# Sequence changes in an antibody Fv against bacterial 3-hydroxyacyl-ACP dehydratase

The target is a bacterial 3-hydroxyacyl-ACP dehydratase.

Target sequence: MNIKGTFYFDPSDRIYAEHFPGNPVVPGSLIIHAFLKALKEEGINEEHYIIENFKFKEFVSPGEYTFNIEMLQDQMKCKLFKNNLDLTKPIVTGTIRK

Starting Fv, with heavy (HC) and light (LC) chains each numbered sequentially: VH: QVQLQQSGAELVRPGTSVKISCKASGYDFTFLRIGWVKQRPGHGLEWIGDINPSTGNTNYNEKFKGKATLTADTSSSTAYMQLSSLTSEDSAVYFCATRSPAFKYWGQGTTLTVSS VL: DIQMTQSSSSFSVSLGDRTTITCKASEDVKGDLAWFQQKPGNAPRLLISGAKYLQTGVPSRFSGSGSGKDYTLSITSLQTEDVATYYCQQYDTPPRTFGGGTKLEIK

A model of the two together, with the target as the first chain:
């Protein structure tokens, strides 16, 4: 099963300007939190998760991104994409385990 | 451009059911939840529920469980809301909207009139 | 359920004035707060998400602020096209509840 959706990291958020003025970057912890919130919205809300092997192939600028979470038995494989149709080139990958 | 086009106004009798459609265009339908909102004349806005088209998973406002049934057809990029056992309290304008996480793109609304 | 209270149901305001609309949540909504504008016969329009993040195409005279349970929409230099009903909505915890609305009128 694949959970699909869109994240919006607001370009006007002051937190991005404070980290990289003039070229803001979304913190990796905020991206992981966005995946956890997406899981909760689908009724998946465990007491504890193990966060594994998150790889950031590019800096993530504020803006709109699409995501996919592939649901396996005890693993949730997370992918973040630029808002385009090429779903073979994720810019973030990682695993959330129960 | 993201657009949501709703089906036309409905005039129905109490005790019947109605199915309102919400056709999406301008984006990949599976990537945005579709939410539904009720507005009665002179009243505010009530969230009914939403659906993830990629999974079919729904979240309902408890007030509308048993009243509303949300479905999505990915082949036609169309979300549906069925309202059952209609009463005069169901007379309202119903909106669909995309959710990510705020309701950004809205349909034009569908007026439902339940007349005895 | 988280109740969203807009204490004023209507305001009469002069053109060019500044006005504020308040929204109080019964529980902390952690800044997951939207503001909508609605004119008669139209769908609501998203103005602000995340309590303070202005949507593209919304005039800069609109701003949002607040945290926790208390949120404010401000309109500076009121224009005729700003006459509408304004709703807050929390989207932290289902059900995603709306405030009762505040209607702005020209005095």

All structures and effects of sequence changes are inferred from computational predictions, not measured.

Trial 1. HC N57L likely makes a poorer binder than the starting design, the first incumbent. HC N57, in CDR-H2, hydrogen bonds to target E42, whereas the leucine variant cannot be placed reliably on the target. Leucine is similar in size but its side chain donates no hydrogen bond, which probably suits this acidic patch badly.

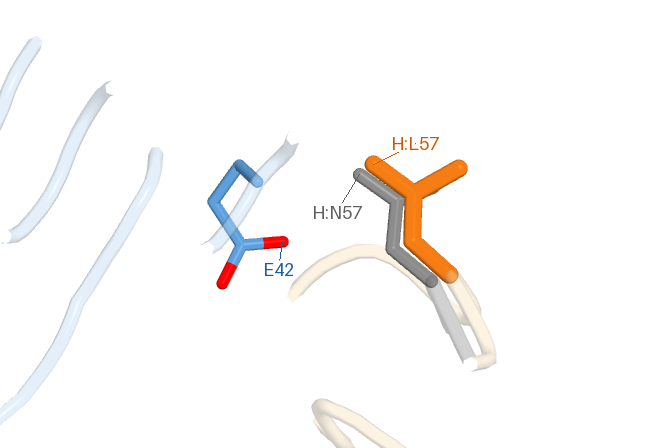
HC N57L beside target E42, with the old side chain in gray, the new one in orange and the target in blue. Only one of the repeated predictions is pictured each time, with dashes for its possible hydrogen bonds; the text goes by what most predictions agree on, which may be fewer bonds.

Trial 2. The HC S54L variant shows poorer predicted binding. HC S54, also in CDR-H2, rests against target K4 and hydrogen bonds to its backbone. With leucine, the binding geometry becomes uncertain. So close an approach to a target strand may require a small, polar side chain.

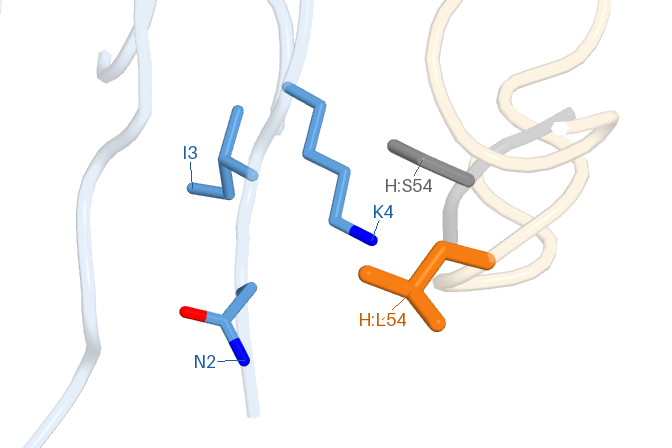
HC S54L with target N2, I3 and K4.

Trial 3. With HC N52D, the binder is expected to bind less tightly. HC N52 links CDR-H2 by hydrogen bonds to the backbone of target K4 and to target E42. The variant has no dependable docked position. Aspartate keeps the shape but replaces the amide donor with a negative charge, which plausibly repels the glutamate.

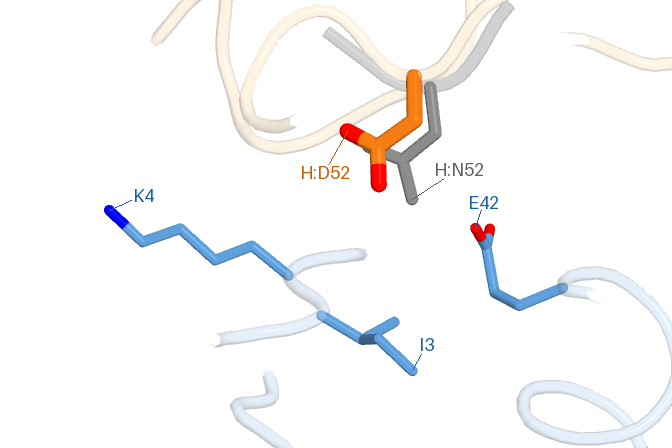
HC N52D, laid onto the earlier design's pose, with target I3, K4 and E42.

Trial 4. By the model's reckoning, the HC S100V variant is a stronger binder than the incumbent, which it replaces. In CDR-H3, serine only grazes target T6 and Y8, while valine packs against both. Its branched, nonpolar side chain probably complements the threonine methyl and tyrosine ring, enough to outweigh a lost hydrogen bond between LC Y53 and target D13.

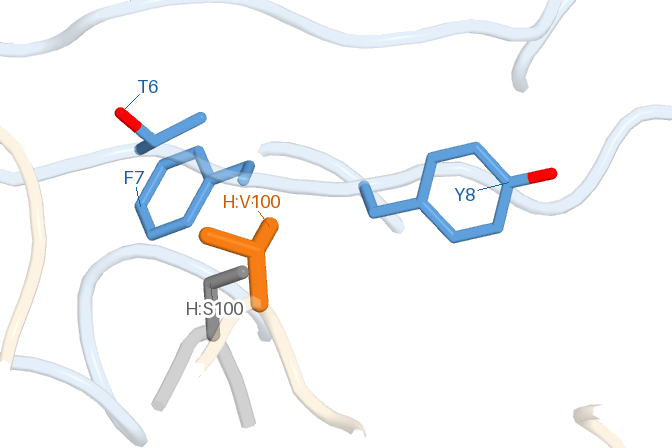
HC S100V with target T6, F7 and Y8.

Trial 5. Built from the incumbent, the HC N57H variant is predicted to be the stronger binder, and is carried forward. In the incumbent, asparagine hydrogen bonds to the side chain and backbone of target E42. Histidine still lies against that residue but bonds to the backbone of target E41 instead. Taken with the leucine result, this suggests that the position needs a hydrogen bond donor, although its partner can vary.

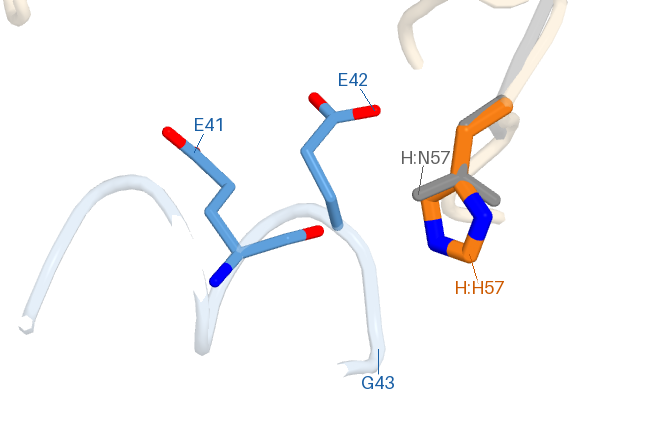
HC N57H with target E41, E42 and G43.

Trial 6. The modelled interaction of the HC F31S variant loses much strength against the incumbent. HC F31, in CDR-H1, nestles against target K4, G5, T66 and L87. Serine preserves the backbone hydrogen bonds to target T6 but gives up that packing, so burial of the ring appears important. Elsewhere, HC R33 loses its hydrogen bond and salt bridge to target E41, and HC K104 its salt bridge to target E64.

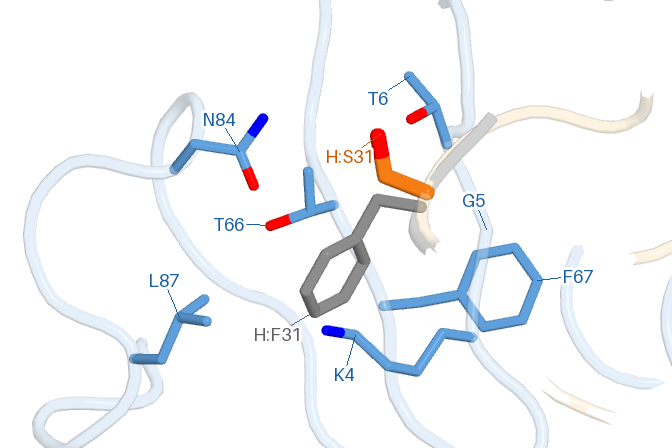
HC F31S among target residues including K4, G5, T6, T66 and L87.

Trial 7. LC Y53W likely leaves the binder on par with the incumbent, and is not adopted. In CDR-L2, tyrosine lies against target Y8, D10 and P11, while tryptophan meets target D10 and S12. The larger ring seems to exchange one patch of contact for another of similar value.

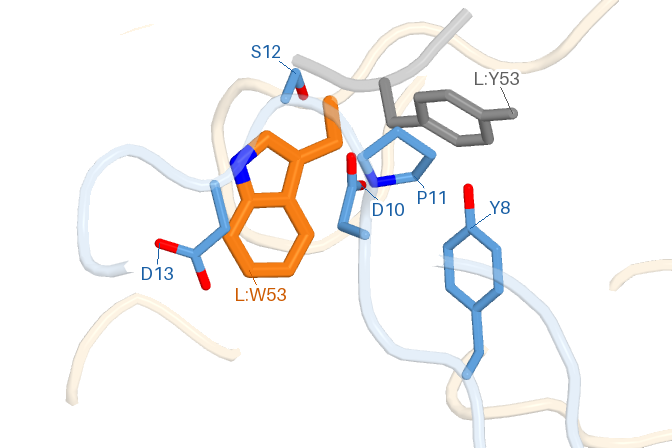
LC Y53W with target Y8, D10, P11, S12 and D13.

Trial 8. The HC N52K variant shows far poorer predicted binding. Where asparagine bridges the target K4 backbone and target E42, lysine yields no convincing complex, despite a charge complementary to the glutamate. Since both charged replacements fare badly, the site probably depends on the length and hydrogen bonding geometry of the neutral amide.

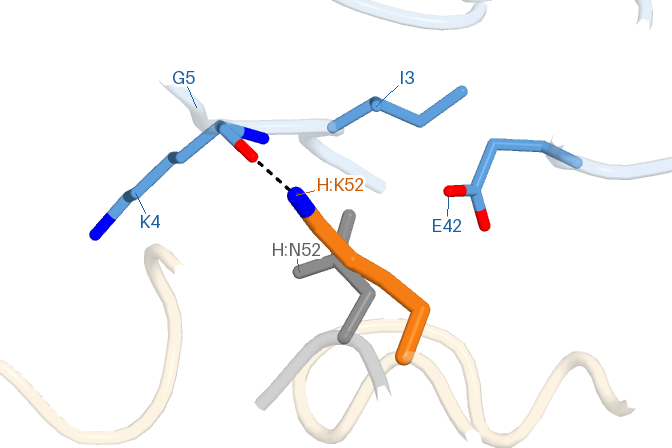
HC N52K with target I3, K4, G5 and E42.

Trial 9. With HC R99K, the binder is expected to bind less tightly. Either side chain forms a salt bridge from CDR-H3 to target E41, so charge alone does not explain the difference. The losses lie elsewhere: the HC R33 hydrogen bond to the target E41 backbone, HC V100 packing against target T6, and the HC K104 salt bridge to target E64. Arginine's longer reach and broad guanidinium group may hold the Fv in a position that supports these contacts.

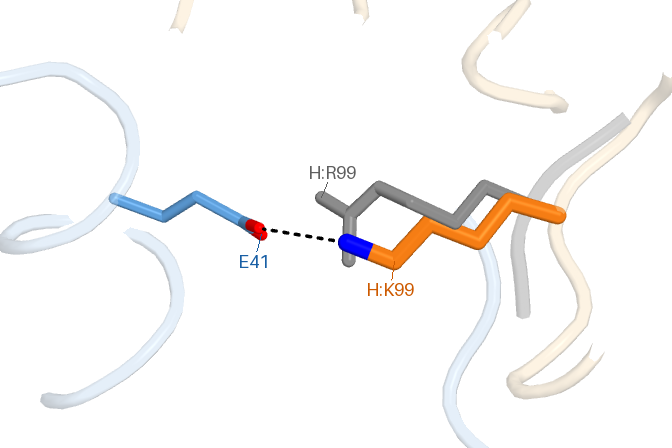
HC R99K with target E41.

Trial 10. By the model's reckoning, the LC Y53N variant is a stronger binder, and it becomes the incumbent. Asparagine gives up tyrosine's contact with target P11, stays against target Y8 and D10, and adds a hydrogen bond to target Y8. As tryptophan brings no gain, a well-placed polar group seems to matter more here than aromatic surface.

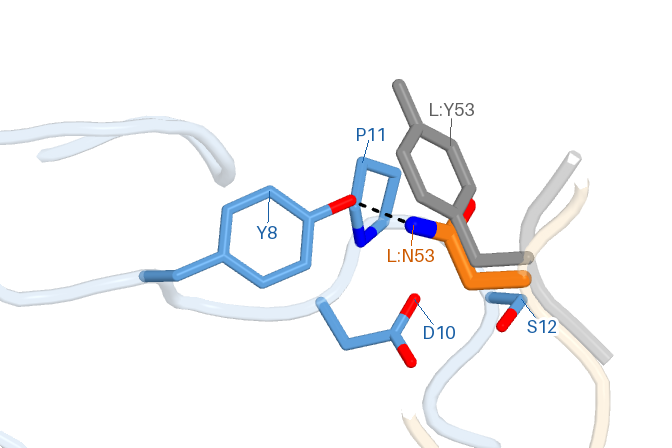
LC Y53N with target Y8, D10, P11 and S12.

Trial 11. Built from the incumbent, the HC F31W + LC N53W variant is predicted to be by far the weaker binder. Its placement on the target is too uncertain to assign contacts. Tryptophan may overfill the site of HC F31 around target G5 and T66, and the LC change removes the amide that bonds to target Y8. Tryptophan matches tyrosine at that LC position in trial 7, which casts some suspicion on the HC change, but this trial does not separate their effects.

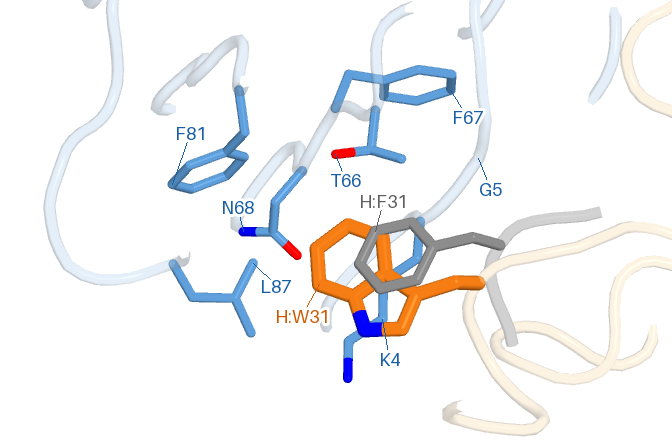
HC F31W among target residues including K4, G5, T66 and L87.

Trial 12. The modelled interaction of the HC T55Y variant loses considerable strength against the incumbent. Like threonine, tyrosine at this CDR-H2 position contacts target M1, I3 and E42 and hydrogen bonds to the glutamate. HC H57, however, loses its hydrogen bond to the target E41 backbone. The bulky ring may displace the loop, though the contacts hardly account for so large a decline.

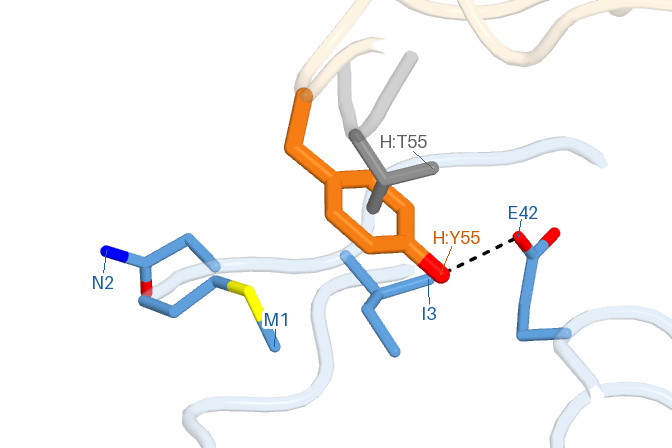
HC T55Y with target M1, N2, I3 and E42.

Trial 13. HC S54H likely makes a much poorer binder than the incumbent. The hydroxyl available to bond with the target K4 backbone is gone, and no reliable binding mode emerges. Histidine can form hydrogen bonds yet, like leucine, is disfavored, which points to limited room at this position.

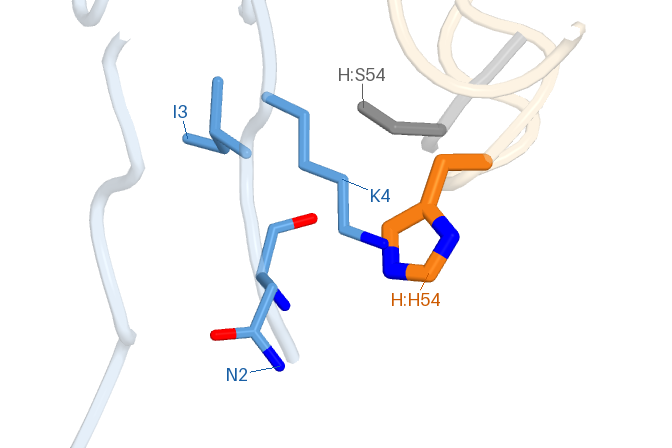
HC S54H with target N2, I3 and K4.

Trial 14. The HC T58V + HC P101N variant shows better predicted binding, and both changes are kept. HC position 58, in CDR-H2, makes no consistent target contact before or after. In CDR-H3, proline packs against target Y8, which asparagine only brushes. Neighboring HC V100 gains packing against target F7 and Y8, while LC R96 loses its salt bridge to target E41. Removing proline may let the loop settle the valine onto the strand, but neither change is tested alone, so neither can take the credit.

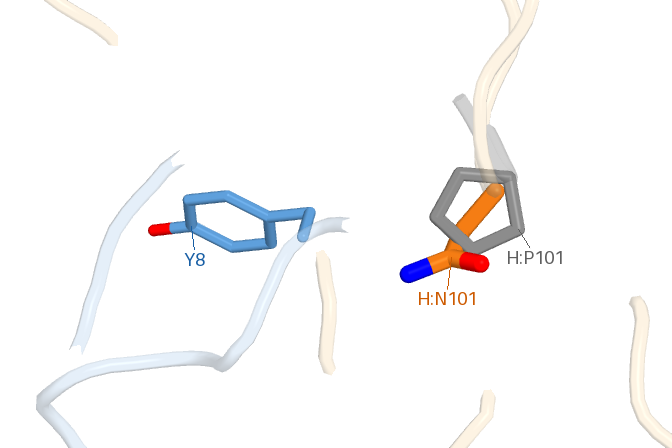
HC P101N with target Y8.

Trial 15. With HC L32H, the binder is expected to bind less tightly, and the incumbent stands. In CDR-H1, histidine presses against target T6, which leucine scarcely reaches. Target K37 gains a salt bridge with LC D32 and a hydrogen bond with the LC Y91 backbone, and LC N53 gains contact with target D13. However, HC V100 loses its packing against target T6 and F7, and LC N53 its hydrogen bond to target Y8. These strand contacts appear to be worth more than those gained.

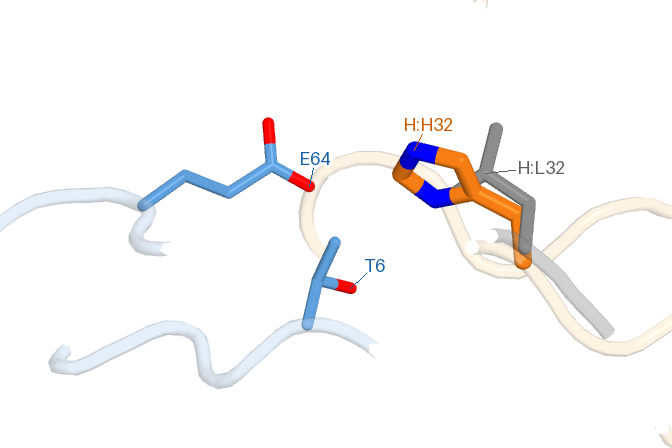
HC L32H with target T6 and E64.

## Final design

The best design carries HC N57H + HC T58V + HC S100V + HC P101N + LC Y53N. It is predicted to bind far better than the starting Fv, and its interface is modelled with confidence.

Final sequence: VH: QVQLQQSGAELVRPGTSVKISCKASGYDFTFLRIGWVKQRPGHGLEWIGDINPSTGHVNYNEKFKGKATLTADTSSSTAYMQLSSLTSEDSAVYFCATRVNAFKYWGQGTTLTVSS VL: DIQMTQSSSSFSVSLGDRTTITCKASEDVKGDLAWFQQKPGNAPRLLISGAKNLQTGVPSRFSGSGSGKDYTLSITSLQTEDVATYYCQQYDTPPRTFGGGTKLEIK

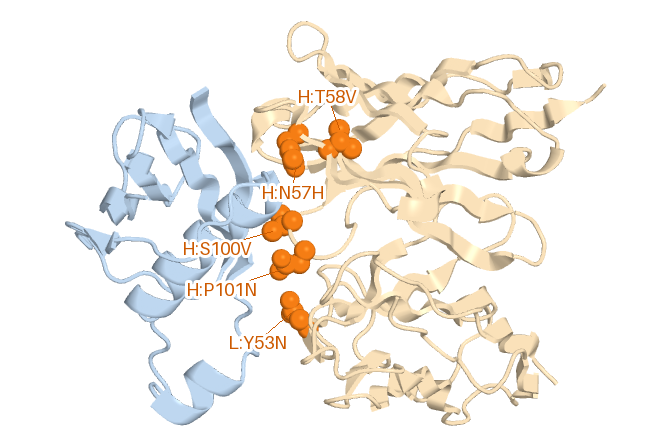
The whole final complex, with the target in pale blue, the binder in pale orange and the side chains that differ from the start as orange spheres.

## What the target wants from a binder

Around target E41 and E42, the predictions favor arginines and neutral hydrogen bond donors. HC R33 and HC R99 supply salt bridges, while HC N52, T55, H57 and N59 supply hydrogen bonds. Along the target strand from K4 to Y8, they favor a close fit: small polar side chains at HC 52 and 54 to meet the backbone, a phenyl ring at HC 31, a compact hydrophobic side chain at HC 100, and an amide at LC 53 to bond with target Y8.

The predictions disfavor either charge at HC 52, bulk at HC 54 or 55, leucine at HC 57, loss of the ring at HC 31 and lysine at HC 99. Tryptophan at HC 31 is suspect but untested alone. Added contacts, such as those accompanying histidine at HC 32, are best avoided when they displace the packing and hydrogen bonding along target T6 to Y8.